Mutating a minibinder against the nucleoid-associated protein Aocu_14510

The surface covered by the binder was mostly helical, running from the target's N-terminus along its opening helix and onto a helical stretch near the C-terminus. It mixed methionine, isoleucine, leucine and phenylalanine with polar glutamines and lysines. The target was the nucleoid-associated protein Aocu_14510 from Acholeplasmataceae, and the binder was an 84-residue miniprotein. All structures and binding effects described here were computed, not measured.

Target sequence: MNPAMINKIKKLQKQMEEAQEALQSREFIGKASGVEVIMQGTRQVIDVKINPELLDEVELLQDAVLLAVNDALHQIDKEQESTMGQFTGGMGGFGF

Starting binder: SRAVRRLRREFDAYRRRAERLARRGRITADEVRAELMRLLAAATAGSPNGYWNRAWASIVLAQLDDPRDLLEAFEIVVESMESQ

Predicted complex (target, then binder):
């Protein structure tokens, strides 16, 4: 491989590391039925908010928490895929 | 890390075999790419940075059509992981 291609590989790595750090610092809010789960892009849950009207309906609350957590995780997965698309299109478009 | 040291060991062994086969025209870029990604997947299972390491390697290796270039590019990937 020539030096220019090696430099492109290393530059791509740096760009992807920067995108990863940006994603990991973002907050994502999963929502269902009066429950909000705030999650960082690392998938760490950092806050939970529950509408007090749910406190008398334990099974509904349990379902809402499950759905809110999975909603946040789905948003993170979707954002990772979108970010990947930036690098697939850009890298492939430069004519290795 | 122990997973990265195992990756280095397994990659070095595969590289020696693949280079011999490549000199004889007995291995394809597709075969090399597939084996390299298998080695990386095993080394990054459960790792916090695993997704991004696999994504970067996948994009890089997809751009290369020569077995020797694939092996050289993967050396860069392994070196990067050893420095993490």
């Amino acid at each position: 491989m020539n030096p220019a291609m090696i430099n492109k590989i290393k530059k791509l790595q740096k760009q992807m590391e920067e995108a990863q750090e940006a994603l990991q610092s973002r907050e994502f809010i999963g929502k269902a039925s009066g429950v909000e789960v705030i999650m960082q892009g690392t998938r760490q849950v950092i806050d939970v908010k529950i509408n007090p009207e749910l406190l008398d309906e334990v099974e509904l609350l349990q379902d809402a928490v499950l759905l809110a957590v999975n909603d946040a995780l789905h948003q993170i997965d979707k954002e990772q895929e979108s970010t990947m698309g930036q690098f697939t299109g850009g890298m492939g478009g430069f004519g290795f | 890390s122990r997973a990265v040291r195992r990756l280095r060991r397994e990659f070095d062994a595969y590289r020696r075999r693949a280079e011999r086969l490549a000199r004889r025209g007995r291995i394809t870029a597709d075969e090399v790419r597939a084996e390299l990604m298998r080695l990386l997947a095993a080394a990054t299972a459960g790792s916090p940075n695993g997704y991004w390491n696999r994504a970067w390697a996948s994009i890089v290796l997809a751009q290369l059509d020569d077995p020797r270039d694939l092996l050289e590019a993967f050396e860069i990937v392994v070196e990067s992981m050893e420095s993490q």

A script chose the mutations and applied them to the incumbent, meaning the best design so far. All mutations were in the binder.

1. Q63W with S80A scored above the starting design. In binder helix 3, Gln63 had rested against target Met91, whereas Trp63 lay across Met5, Lys8, Ile9 and Leu12 of the target's opening helix. In helix 4, Ala80 gave up the serine's hydrogen bond to target Gln13. Covering a nonpolar patch with a broad ring plausibly outweighed that loss, though neither mutation was tested alone. Both were carried forward.

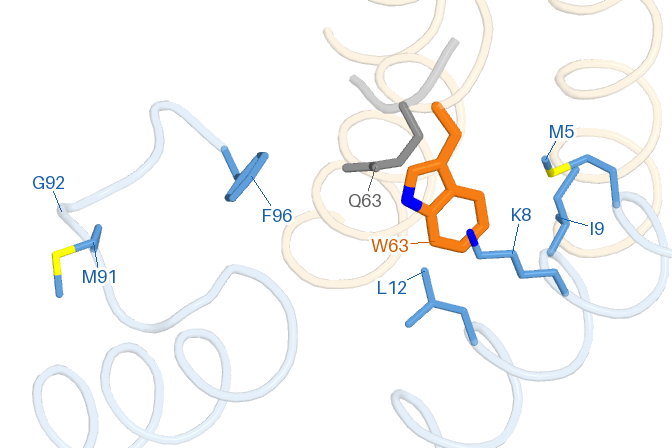
Q63W is shown near target Met5, Lys8, Ile9, Leu12 and Met91, with the old side chain gray, the new one orange and target residues blue. The close-ups each come from a single predicted structure, whose polar contacts are dashed; the description keeps to bonds found in a majority of the models.

2. E72W and I76F together were expected to hurt binding. Binder Trp72 reached target Ile6 and Ile9 but lost the glutamate's hydrogen bond to the backbone of target Met1. Phe76 touched the same target residues as the isoleucine had: Ile6, Ile9 and Lys10. Binder Ala73 also lost contact with target Met1, so the larger rings may have crowded helix 4. The incumbent stayed.

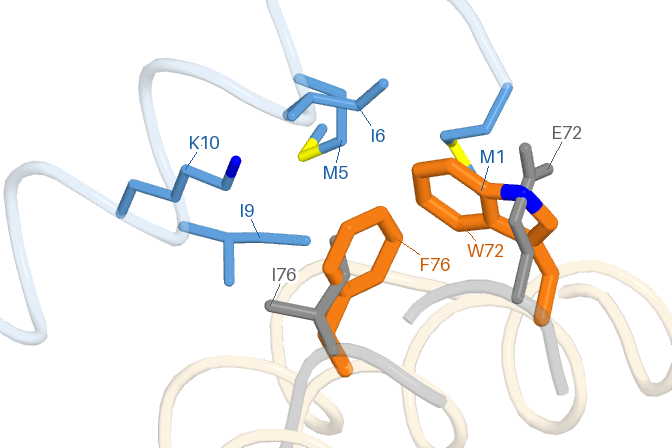
I76F and E72W are shown with target Met1, Ile6, Ile9 and Lys10.

3. The variant carrying Y51F and W63G scored below the incumbent and was dropped. Binder Phe51 retained the tyrosine's contacts with target Gln80 and Met84, but not Phe96. Gly63 had no side chain to cover the patch on the target's opening helix. That loss, along with glycine's tendency to weaken helices, seemed the likelier cause.

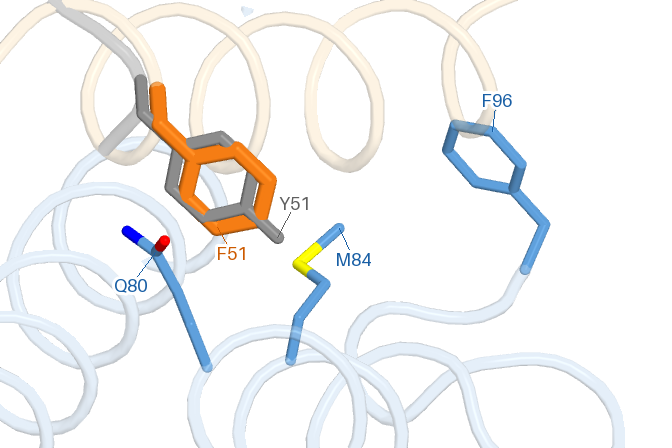
Y51F is shown beside target Gln80, Met84 and Phe96.

4. W56V plus D69L was expected to hurt, and neither mutation was kept. Binder Trp56 had lain against target Ile9, Leu12, Gln13 and Met16 while hydrogen-bonding to the Ile9 backbone; the short valine reached only Met16. Leu69 still touched target Met1 but could not replace the aspartate's hydrogen bond to its backbone. Either loss could have mattered.

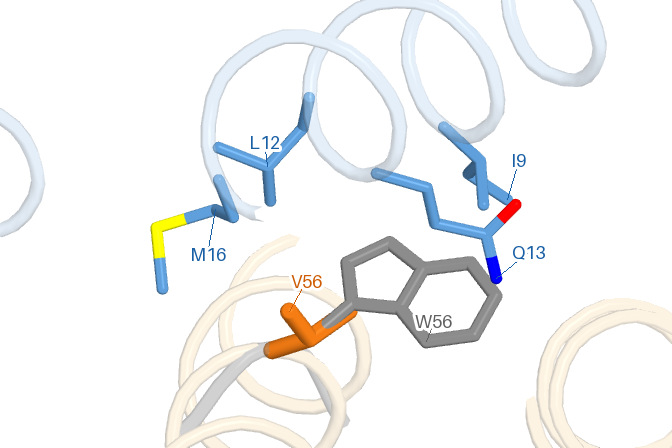
W56V is shown with target Ile9, Leu12, Gln13 and Met16.

5. With N49L and I59N, the design scored far below the incumbent. Binder Leu49 touched target Gln20 without the asparagine's hydrogen bond. Ile59 had sat among target Leu12, Phe87 and Thr88, bridging the two helical segments; Asn59 kept the Leu12 contact and bonded to the Phe87 backbone, while binder Trp56 lost its hold on target Ile9. An amide probably suited this largely nonpolar site poorly, since burying it means stripping away water. The pair was discarded.

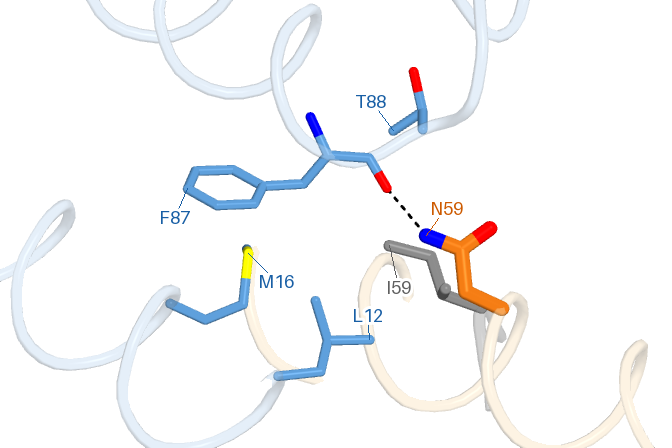
I59N is shown among target Leu12, Met16, Phe87 and Thr88.

6. L64K combined with A80S was expected to hurt greatly and was not retained. Leu64, in a binder loop, had touched target Met1 and Met5, but lysine reached only Met5. Binder Asp69 and Ala73 also lost their packing against target Met1. Ser80 restored the original hydrogen bond to target Gln13, which apparently could not offset the disturbance around the target's N-terminus.

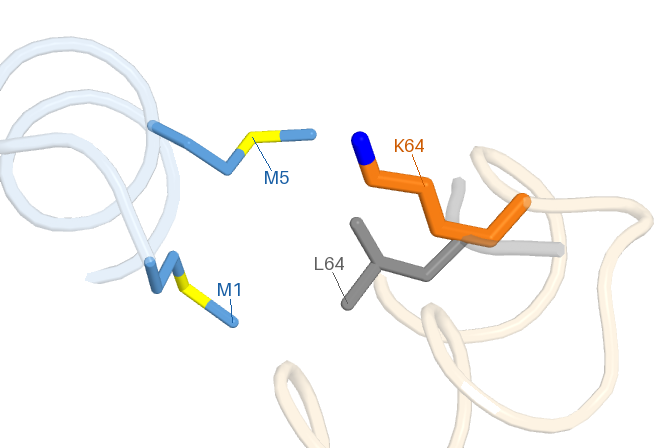
L64K is shown next to target Met1 and Met5.

7. W52N and W56I scored far below the incumbent, which remained in place. Binder Trp52 had spanned target Met16, Ala19, Gln20 and Met84; asparagine instead formed hydrogen bonds to target Gln20 and Gln80. Ile56 kept target Gln13 and Met16 but lost Ile9 and Leu12, and binder Asn49 lost its bond to target Gln20. The new polar contacts seemed a poor exchange for two large rings.

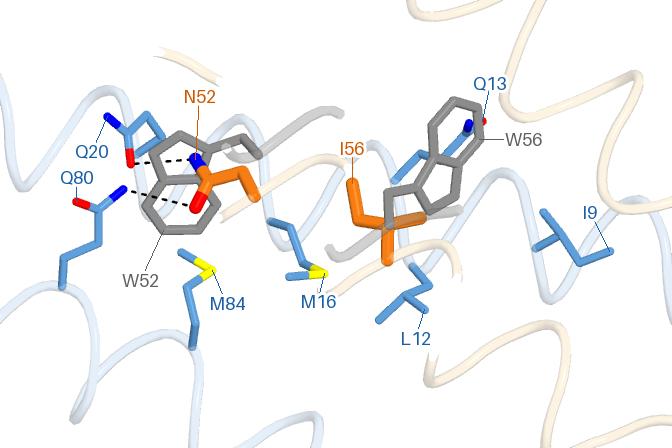
W52N and W56I are shown with target Ile9, Leu12, Gln13, Met16, Gln20, Gln80 and Met84.

8. Pairing W63D with D69L was expected to hurt. Binder Asp63 left the target's opening helix and only grazed its Met91, Gly92 and Gly93, while Leu69 again lacked the bond to target Met1. A short, charged side chain was presumably a poor cover for the patch under Trp63, although D69L may have shared the cost. Both were set aside.

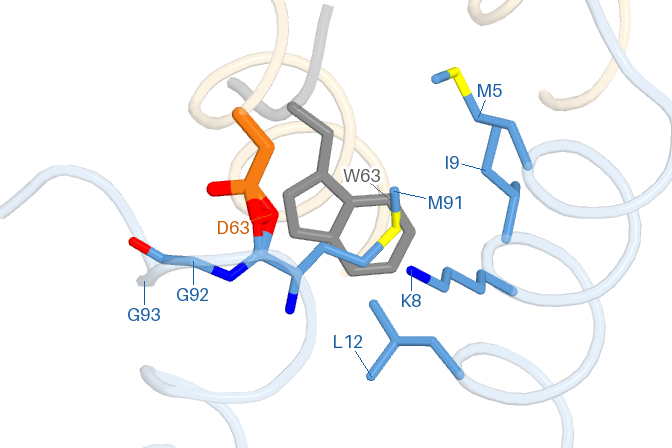
W63D is shown with target Met5, Lys8, Ile9, Leu12 and Met91 to Gly93.

9. Y51A with I76L scored about level with the incumbent and did not replace it. Binder Ala51 held on to target Met84 but lost Gln80 and Phe96, and binder Trp52 picked up the Gln80 contact. Leu76 retained target Ile9 without Ile6 or Lys10. The lost contacts appeared dispensable, unless the two mutations had opposing effects.

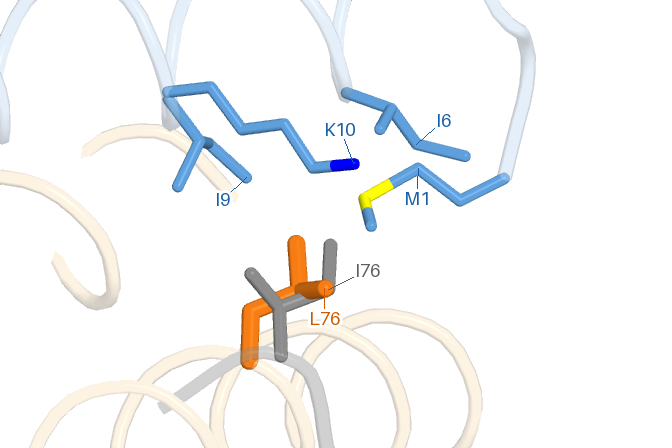
I76L is shown near target Met1, Ile6, Ile9 and Lys10.

10. I59R and E72A were expected to hurt severely, so the incumbent stood. Binder Arg59 touched target Leu12 but not Phe87 or Thr88, and Ala72 lost the hydrogen bond to target Met1. As in variant 5, binder Trp56 came away from target Ile9. This recurrence suggested that a polar or charged residue at position 59 could also unsettle its neighbor on the helix.

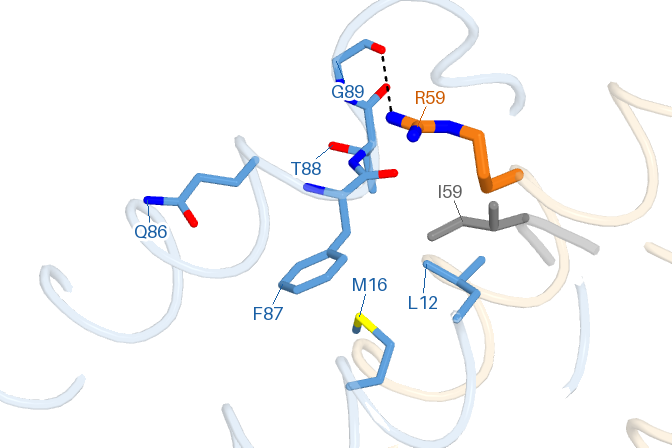
I59R is shown among target Leu12, Met16, Phe87 and Thr88.

11. For W56Y with W63M, little change was expected, and the pair was not adopted. Binder Tyr56 preserved the hydrogen bond to the target's Ile9 backbone and lay against its Leu12, Gln13 and Met16. Met63 touched only target Lys8. A smaller aromatic ring thus seemed adequate at position 56. The contacts did not explain why losing so much at position 63 was tolerated.

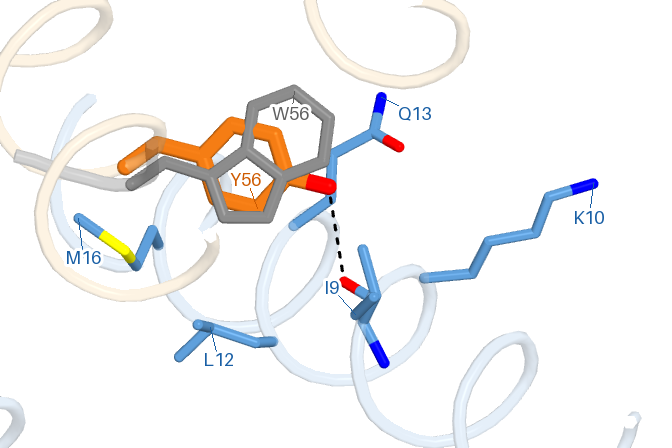
W56Y is shown beside target Ile9, Leu12, Gln13 and Met16.

12. Y51M and S58V scored about the same as the incumbent, which was kept. Binder Met51 touched only target Met84, and binder Trp52 again took up target Gln80. At position 58, the serine's contact with target Phe96 became a valine contact with Phe94. Exactly how the binder met the target's tail appeared to matter little.

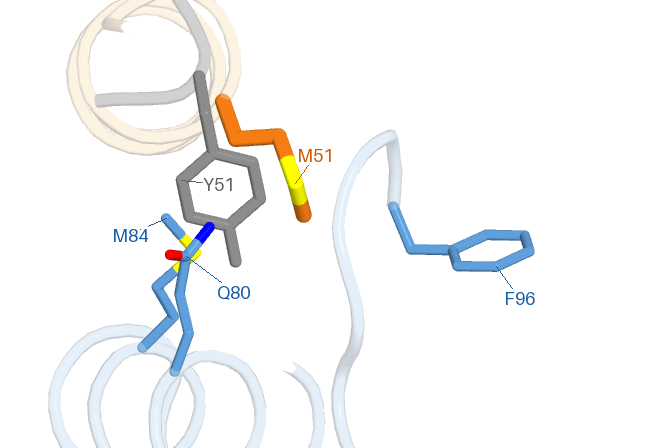
Y51M is shown with target Gln80, Met84 and Phe96.

13. Y51A together with W56F was expected to help, and this variant became the incumbent. Binder Phe56 covered target Ile9, Leu12, Gln13 and Met16 as tryptophan had, without the backbone hydrogen bond. Ala51 kept target Met84, and binder Trp52 gained target Gln80. Since Y51A had been part of a neutral pair in variant 9, a better fit of the phenyl ring was a reasonable inference, but neither mutation was isolated.

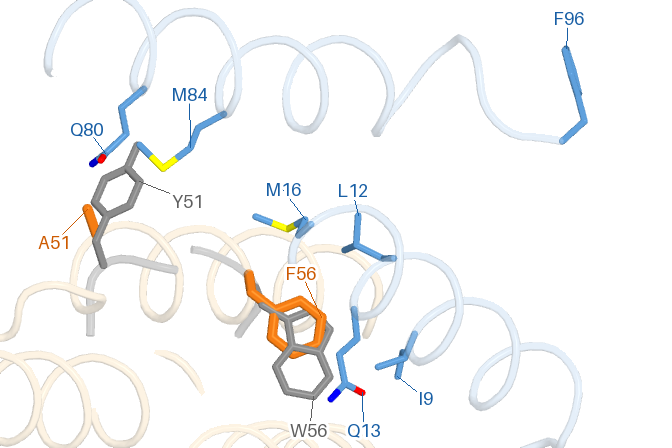
W56F and Y51A are shown with target Ile9, Leu12, Gln13, Met16, Gln80 and Met84.

14. W52Q plus A80N scored far below the new incumbent and was rejected. Binder Trp52 had joined target Met16, Ala19 and Gln20 on one helix to Gln80, Thr83 and Met84 on the other. Glutamine bonded to the target's Met16 backbone but packed only against its Gln20 and Met84. Binder Asn80 added a bond to target Gln13. As in variant 7, extra hydrogen bonds seemed unable to replace the indole's broad surface.

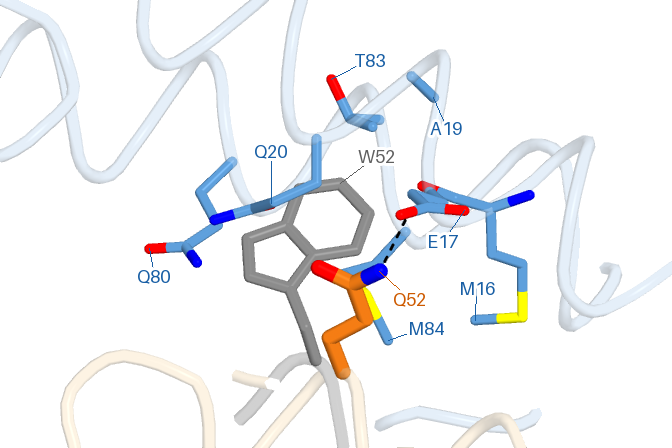
W52Q is shown among target Met16, Ala19, Gln20, Gln80, Thr83 and Met84.

15. A51I and L64I were expected to make little difference and were not carried forward. Binder Ile51 added target Phe96 to the existing Met84 contact. Ile64 kept target Met5 and lost Met1, which binder Ala73 now touched. Lysine at position 64 had lost the same contact in variant 6, so nonpolar character may have mattered more than that particular contact.

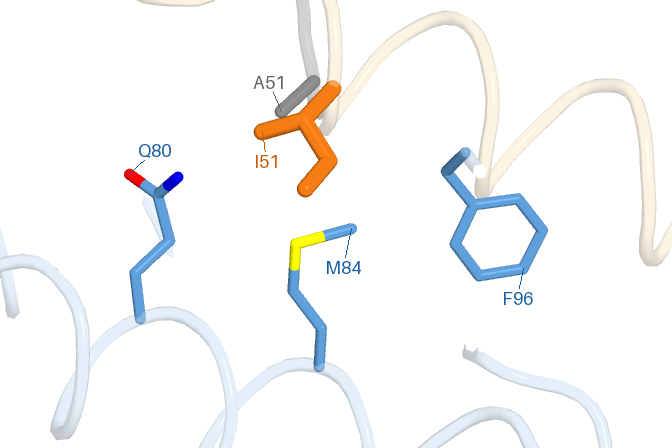
A51I is shown beside target Gln80, Met84 and Phe96.

16. The combination of W52H and I59Q scored below the incumbent and was dropped. Binder His52 retained target Met16 and Gln20, and Gln59 retained target Leu12, but neither reached the target's C-terminal helix any longer. Binder Asn49 also lost its bond to target Gln20. Weaker bridging between the target's helices was a likely explanation, though the cost could not be divided between the mutations.

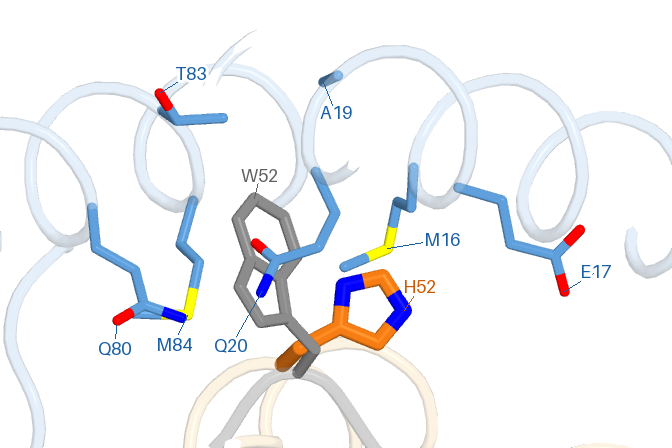
W52H is shown with target Met16, Ala19, Gln20, Gln80, Thr83 and Met84.

17. A51I with E72A scored roughly even with the incumbent, leaving it unchanged. Binder Ile51 again reached target Phe96 as well as Met84. Ala72 lost the hydrogen bond and nearly all contact with target Met1, while binder Ala73 gained contact with it. Tolerance of E72A here pointed to I59R as the probable main cause of the large drop in variant 10.

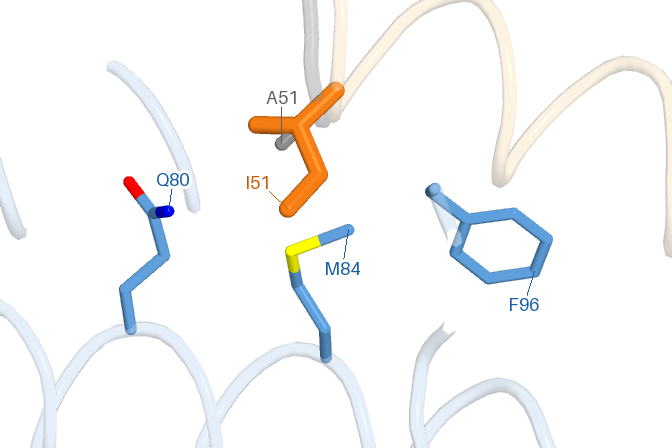
A51I is shown near target Gln80, Met84 and Phe96.

The best design overall was variant 13, which carried Y51A, W56F, Q63W and S80A. It scored far above the start, and its interface was predicted with confidence.

Final binder: SRAVRRLRREFDAYRRRAERLARRGRITADEVRAELMRLLAAATAGSPNGAWNRAFASIVLAWLDDPRDLLEAFEIVVEAMESQ

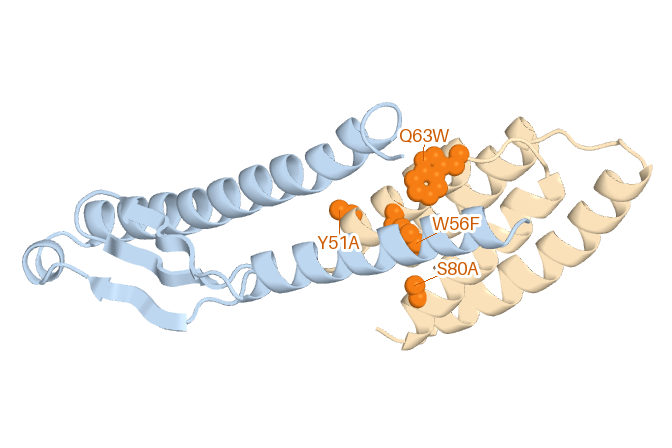
The whole final complex is shown with the target pale blue, the binder pale orange and the side chains that differ from the start as orange spheres.

Against this target, the predictions favored a nonpolar ridge along binder helix 3. Trp52 and Ile59 bridged the target's two helical segments, and every variant that put a more polar residue at either position scored lower, usually far lower. Position 56 favored an aromatic ring: phenylalanine appeared in the best design, tryptophan and tyrosine were workable, and valine and isoleucine appeared only in poorer variants. Position 63 favored tryptophan over the target's opening helix, with methionine tolerated, while variants with glycine or aspartate fell behind.

Around that ridge, the predictions favored keeping a nonpolar residue at binder position 64 and, less certainly, the hydrogen bonds from Asp69 to target Met1 and from Asn49 to target Gln20. Binder position 51 accepted varied side chains, and Val58, Ala72 and Leu76 were tolerated. The changes to avoid were large rings at both 72 and 76, a charge at 59, 63 or 64, and trading broad nonpolar contact for new hydrogen bonds. Because the mutations came in pairs, each of these single-position preferences remained an inference.